Client: The target is Plasmodium 40S ribosomal protein S12, part of the small ribosomal subunit.

Target sequence: MIFMASYPFIFIMVIKNAHVHDGLKIGIREVIKSIESQEAKVCFLSDVCSEPAYKKLITTLCAEKNIPLFMVQNDSKDLGHWAGLFKLDNEGNARKIIGASSVAVVDFGEDSAEKDFLLSQNQTVTA

Starting minibinder, 84 residues: SGAERINRALLAELQRAVERAHDPSEAEIRRMENLVRELARRVLPPRRGRMMVDAVDEYARRPSAEERMQAIREMLIILKGAMQ

Computed backbone of the complex, before any changes:
């Protein structure tokens, strides 16, 4: 089931919480692997992703595996920039931004109202 | 539970303010942002509360009132869920 992004802050909170708990797969290839292995619980994809074949593949795989897919309707095609995701360098200092067109949550981390809200949208069909 | 009553009153105030916000003034937006900060500190676990407060601070710097209000509406959804 595909959802257009209408809750950007809630998506960001879910993504950040998963990232802190090492429960986020980042990048199209890692996302596809996590869908195929059925580790992914929800997926996010930028709707301005410049790779149509990967967009179609992720969409098809999420439908086949019954994994919710949220399309992010942001002017930014870089979900890392949009969500404020950081990598640490070799000295433990934050690098500013992880670049990615897609992310998947394999572990939400702590229970949260934003997770519950996000999963409740799975029952809603959007045009 | 006196703390729970206070939390519910603050939530009701925020919800009413958001529902009545039609082209809100800067002062009205700032009041809603302050209510979100207070509720976030009171009702969310510490790490998640800090994340929400930081987000309010970031959105408050944005020039778009509509973007700020959208974030407030989403934070209200989270706060309502946390208080169930």
């Amino acid at each position: 089931m595909i959802f257009m992004a209408s809750y950007p802050f809630i998506f960001i909170m879910v993504i950040k919480n998963a990232h802190v708990h090492d429960g986020l797969k980042i990048g199209i290839r890692e996302v596809i692997k996590s869908i195929e292995s059925q580790e992914a619980k929800v997926c996010f994809l930028s709707d301005v992703c410049s790779e149509p074949a990967y967009k179609k593949l992720i969409t098809t795989l999420c439908a086949e595996k019954n994994i919710p897919l949220f399309m992010v309707q942001n002017d930014s095609k870089d979900l890392g920039h949009w969500a404020g995701l950081f990598k640490l360098d070799n000295e433990g200092n934050a690098r500013k931004i992880i670049g990615a067109s897609s992310v998947a949550v394999v572990d939400f981390g702590e229970d949260s109202a934003e997770k519950d809200f996000l999963l409740s949208q799975n029952q809603t069909v959007t045009a | 539970s006196g703390a729970e009553r206070i939390n519910r009153a603050l939530l009701a105030e925020l919800q009413r303010a958001v529902e009545r916000a039609h082209d809100p003034s800067e002062a009205e937006i700032r009041r809603m942002e302050n209510l979100v900060r207070e509720l976030a500190r009171r009702v969310l676990p510490p790490r998640r509360g800090r994340m929400m407060v930081d987000a309010v601070d970031e959105y408050a710097r944005r020039p778009s009132a509509e973007e700020r209000m959208q974030a407030i509406r989403e934070m209200l959804i989270i706060l309502k869920g946390a208080m169930q």

Where is the site?

Consultant: Binder helices 3 and 4 meet a largely hydrophobic target stretch from S6 to H21, along with H81 and a partly acidic segment from E110 to F117. All structures and binding effects here are computed, not measured.

Client: What does E74D do? Binder E74, on helix 4, rests against target Y7, F9 and I10 and hydrogen-bonds to the backbone of the latter two.

Consultant: Predicted affinity decreases, and no reliable pose emerges. Aspartate keeps the charge but is one carbon shorter, probably too short to reach that backbone. The starting design remains the baseline.

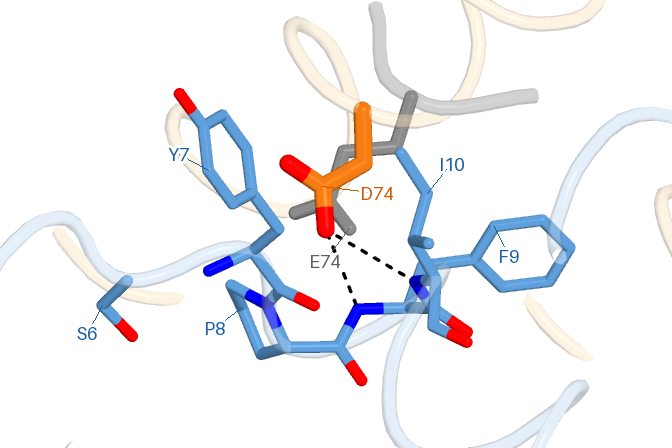
E74D beside target Y7, F9 and I10, with the old side chain gray, the new one orange and target residues blue. The close-ups each come from a single predicted structure, whose polar contacts are dashed; the text counts only contacts that most of the models share.

Client: And M75A? That helix 4 methionine touches target F9.

Consultant: The modelled interaction gets stronger, making this the baseline. Alanine still touches F9, while binder R47 gains target V20, and binder M51 gains N17 and V20. Less bulk may let the helices settle closer.

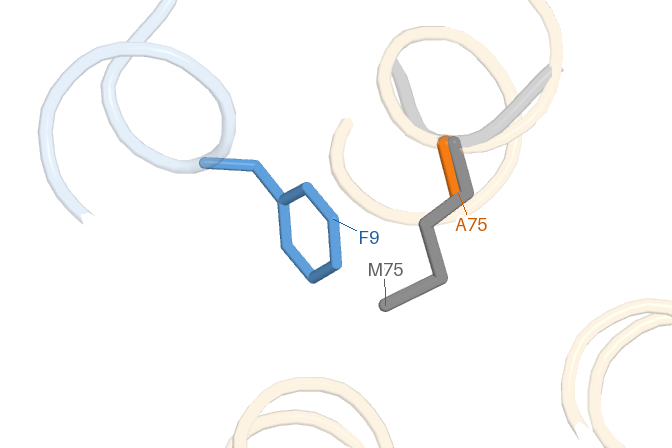
M75A next to target F9.

Client: What about R48L+Y59L+A71N? On helix 3, R48 touches target S112 and forms a salt bridge with E114, while Y59 contacts F9 and I12. A71, on helix 4, meets F9.

Consultant: This variant is expected to be a stronger binder, and all three substitutions carry forward. L48 gives up the salt bridge and lies against target E110 and S112. L59 and N71 keep their predecessors' partners, and binder R47 loses V20. The leucines may fit better, but this variant cannot apportion credit.

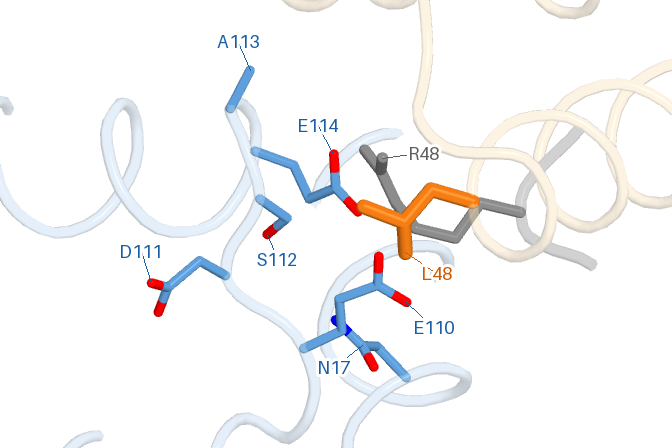
R48L among target N17, E110, S112 and E114.

Client: E58, on helix 3, has a salt bridge to target K16 and a hydrogen bond to H81. How does E58N fare?

Consultant: It is much less likely to bind, by the model, and has no dependable pose. Shorter, neutral asparagine presumably cannot replace the pairing with K16.

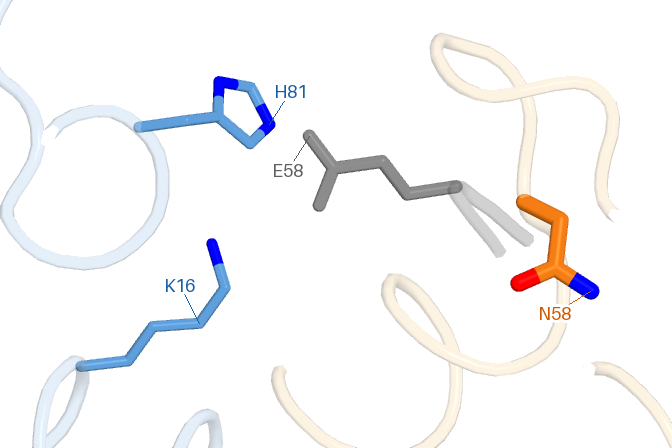
E58N, overlaid on the earlier pose, with target K16 and H81.

Client: And E74F? The glutamate now lies along target Y7 through I10, with both backbone hydrogen bonds.

Consultant: Predicted affinity decreases sharply, with no convincing placement. A phenyl ring cannot accept those bonds. Together with E74D, this suggests that both reach and polar chemistry matter.

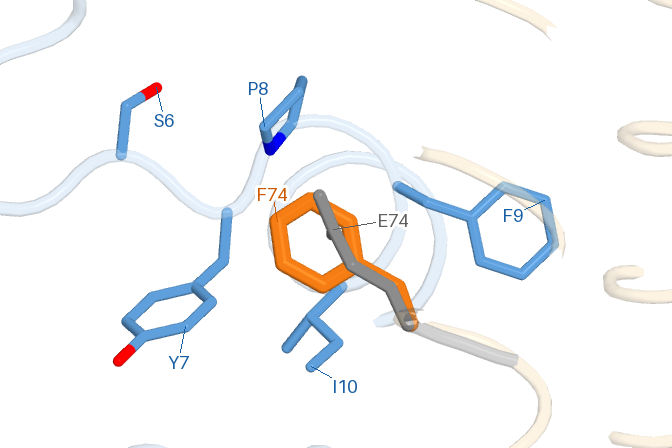
E74F, overlaid on the earlier pose, along target S6 to I10.

Client: What if L59Y restores the tyrosine? The leucine touches target F9 and I12.

Consultant: The modelled interaction gets much weaker. The pose shifts, and tyrosine keeps I12 but loses F9. In this baseline, the smaller leucine apparently fits that surface better.

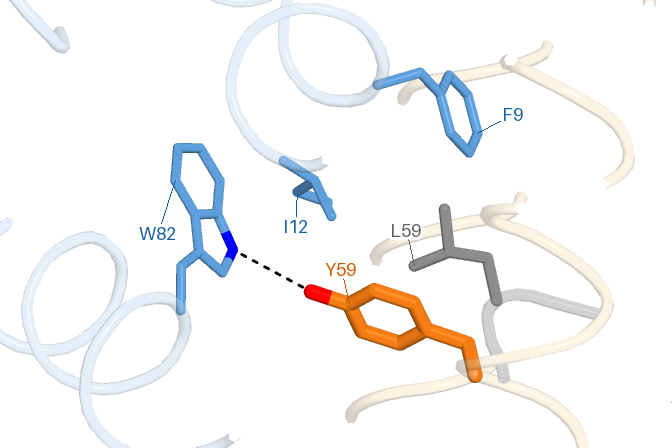
L59Y near target F9, I12 and W82.

Client: How about L48Y+N71I+A75Q? L48 contacts target E110 and S112, and the other two contact F9.

Consultant: That is expected to reduce affinity greatly. Y48 turns to target M13 and E114, hydrogen-bonding to the latter. I71 and Q75 still touch F9, and binder M51 loses V20. Renewed bulk at 75 could be a cause, but it is not isolated.

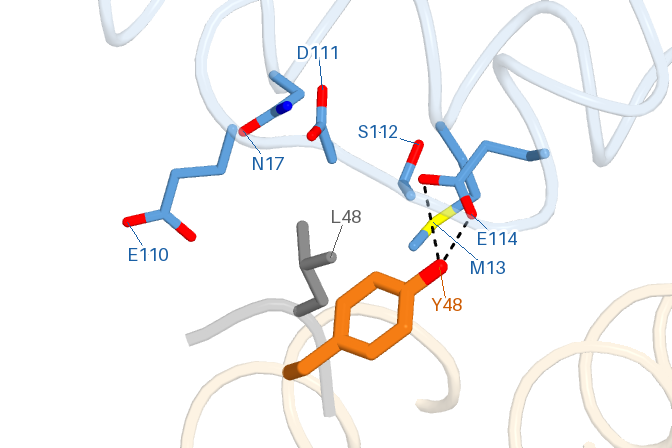
L48Y with target M13, E110, S112 and E114.

Client: A55, on helix 3, touches only target F9. What does A55L do?

Consultant: Predicted affinity increases, and this becomes the baseline. Leucine reaches target F9, I12 and M13, probably filling hydrophobic space that alanine leaves empty. Binder L48 also gains N17, while M51 loses V20.

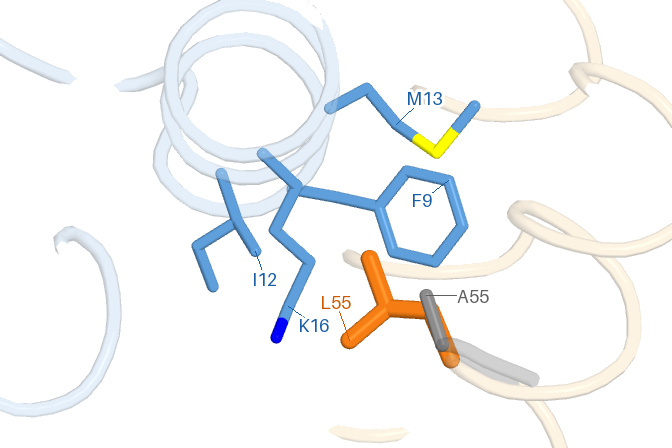
A55L facing target F9, I12, M13 and K16.

Client: And P45H+L48R+V56M? Loop residue P45 grazes target E110, L48 contacts N17, E110 and S112, and V56 on helix 3 touches F9.

Consultant: It is expected to be a weaker binder. H45 has no lasting contact, M56 keeps F9, and R48 keeps S112 but swaps its other partners for the E114 salt bridge. Binder E58 gains a hydrogen bond to H81, and I78 reaches M13. These gains evidently fall short, though no single substitution can be blamed.

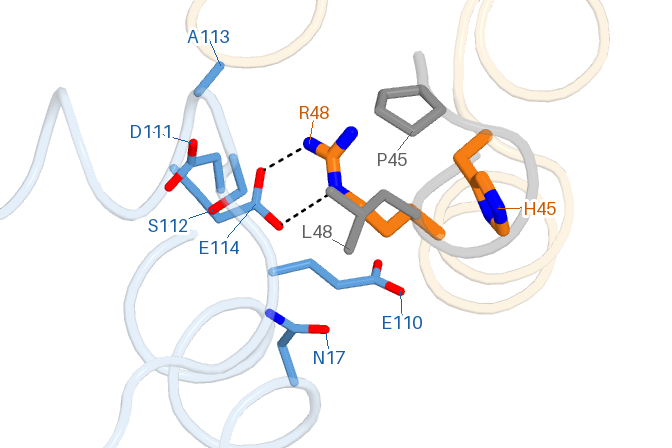
L48R and P45H near target N17, E110, S112 and E114.

Client: What happens with L55Q, where leucine covers target F9, I12 and M13?

Consultant: By the model, it is far less likely to bind, and its placement is uncertain. Burying a polar amide against three hydrophobic residues is probably costly.

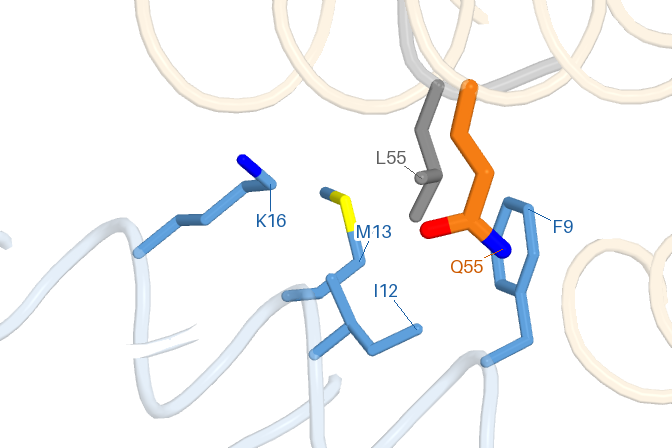
L55Q, overlaid on the earlier pose, with target F9, I12 and M13.

Client: What of Q70Y+E74V+I77M, all on helix 4? Q70 brushes target S6, E74 has its contacts and backbone bonds around F9, and I77 touches I10 and F117.

Consultant: The modelled interaction gets far weaker, leaving no trustworthy pose. Valine cannot make E74's hydrogen bonds, which fits the earlier results there, but the other substitutions may contribute.

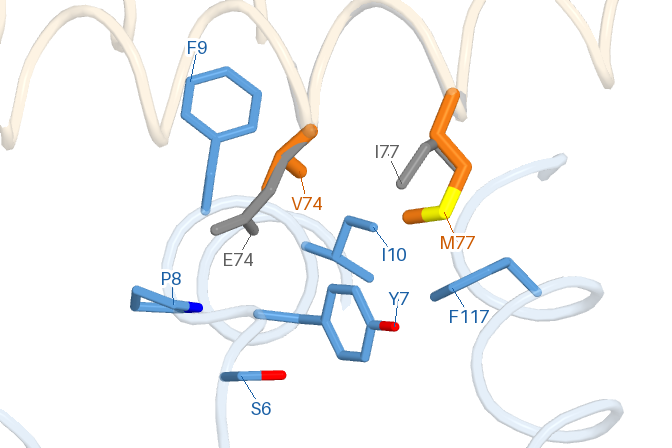
E74V and I77M, overlaid on the earlier pose, near target F9, I10 and F117.

Client: And R62Y? That loop arginine has no persistent target contact.

Consultant: Predicted affinity is essentially unchanged, so the baseline stays. Tyrosine finds no partner either, likely because the position lies outside the interface.

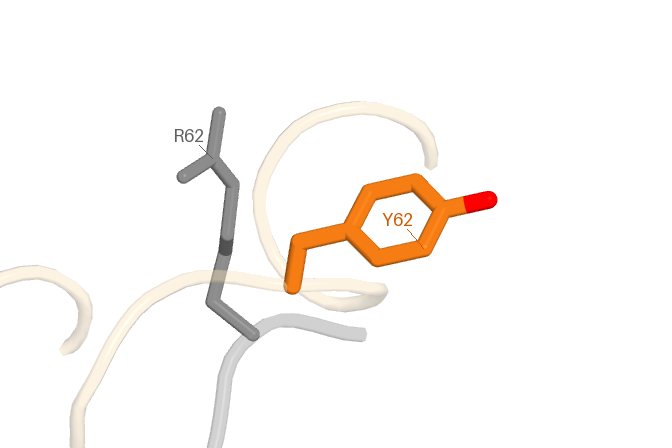
R62Y, with no target residue close enough to draw.

Client: How does L55K do in place of the leucine on target F9, I12 and M13?

Consultant: It is expected to reduce affinity severely, and no credible pose appears. Lysine would bring a charge into a hydrophobic patch, near target K16. As with glutamine, length seems no substitute for nonpolar character.

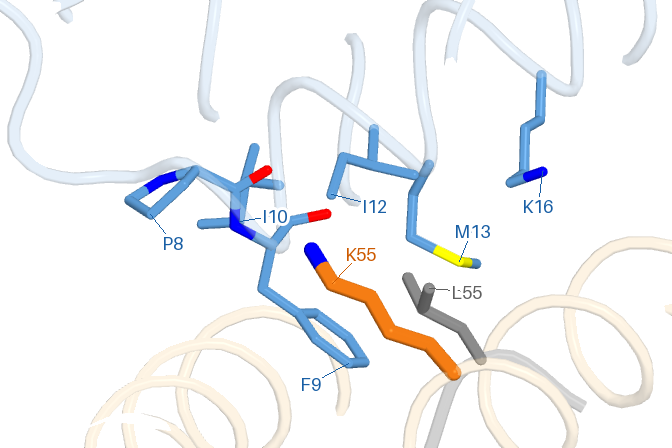
L55K, overlaid on the earlier pose, with target F9, I12, M13 and K16.

Client: N71 touches target F9. What about N71A?

Consultant: The modelled interaction stays about as strong, and the baseline keeps N71. Alanine also touches F9, so the amide probably adds little.

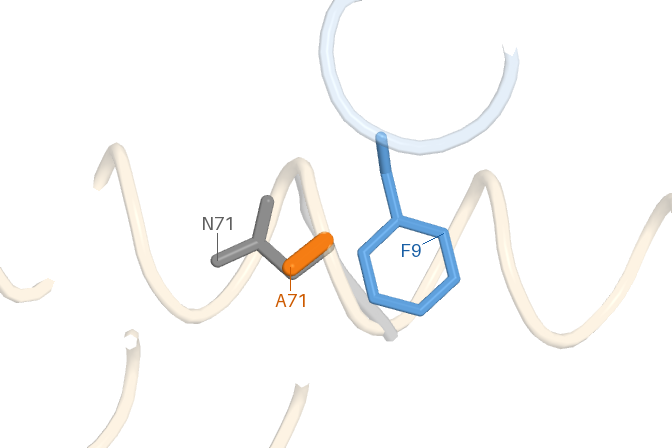
N71A beside target F9.

Client: And L55K+L59S+Q70Y? L55 contacts target F9, I12 and M13, L59 now touches just F9, and Q70 skims S6.

Consultant: This is expected to be a much weaker binder, with no reliable pose. L55K alone has a similar effect, so we learn little about the other two.

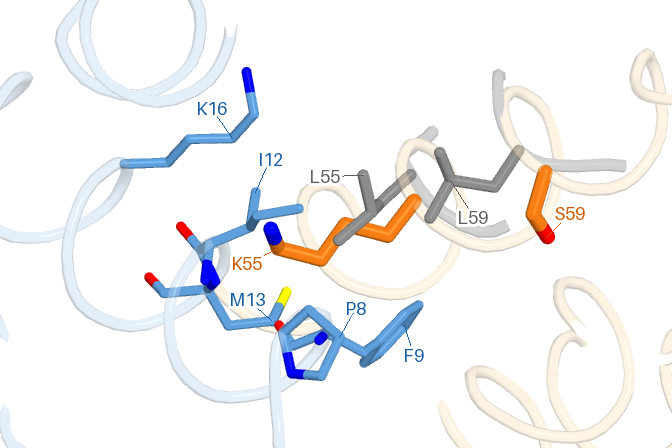
L55K and L59S, overlaid on the earlier pose, near target F9, I12 and M13.

Client: What does R47G+L48R+N71A do? R47, on helix 3, hydrogen-bonds to target N17 and forms a salt bridge with E110. L48 touches both of those and S112, and N71 meets F9.

Consultant: Predicted affinity decreases. G47 has no stable contact, R48 takes S112 and the E114 salt bridge, and A71 keeps F9. Binder M51 gains V20, and I78 gains M13. Since N71A alone is neutral, the cause probably lies at 47 or 48, and glycine may also loosen the helix.

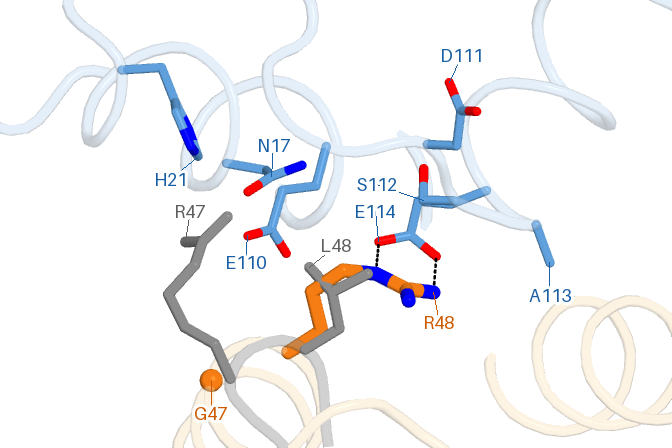
L48R and R47G near target N17, E110, S112 and E114.

Client: And L48E+R62H+E66Q? L48 lies on target N17, E110 and S112, while R62 and helix 4's E66 have no regular partners.

Consultant: It is less likely to bind, by the model. H62 and Q66 remain unengaged, and binder R47 and M51 gain V20. E48 sits close to target E114, so charge repulsion is a plausible, though unisolated, cause.

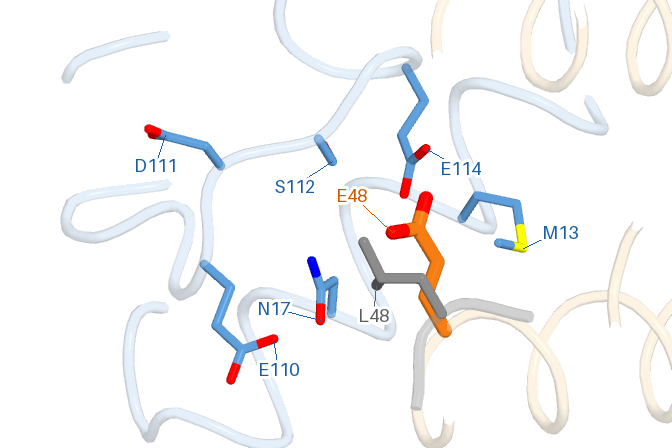
L48E near target E110, D111, S112 and E114.

Client: Which design is best overall?

Consultant: R48L+A55L+Y59L+A71N+M75A, which is expected to be a far stronger binder than the start and has a confidently predicted interface.

Its sequence: SGAERINRALLAELQRAVERAHDPSEAEIRRMENLVRELARRVLPPRLGRMMVDLVDELARRPSAEERMQNIREALIILKGAMQ

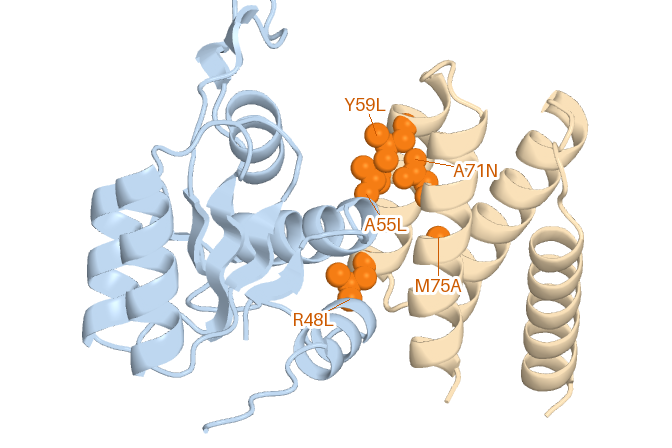
The final complex, with the target pale blue, the binder pale orange and side chains that differ from the start as orange spheres.

Client: So what does this target want?

Consultant: The predictions favor a close hydrophobic fit around target F9, I12 and M13: leucine at binder 55 and 59 and a small residue at 75, with M51, M52 and V56 alongside. Binder I77 and I78 cover target I10, though neither is varied alone.

They also favor glutamate at 74 for the target backbone at F9 and I10, and glutamate over asparagine at 58, although E58 is not among the final design's steady contacts. Near target N17 and E110, the preferred pair is R47 and L48, on evidence from combined substitutions only. Position 71 accepts alanine or asparagine, and 62 appears indifferent.

They disfavor polar or charged residues at 55, tyrosine at 59, bulk at 75, shortened or nonpolar residues at 74, and probably an acid at 48.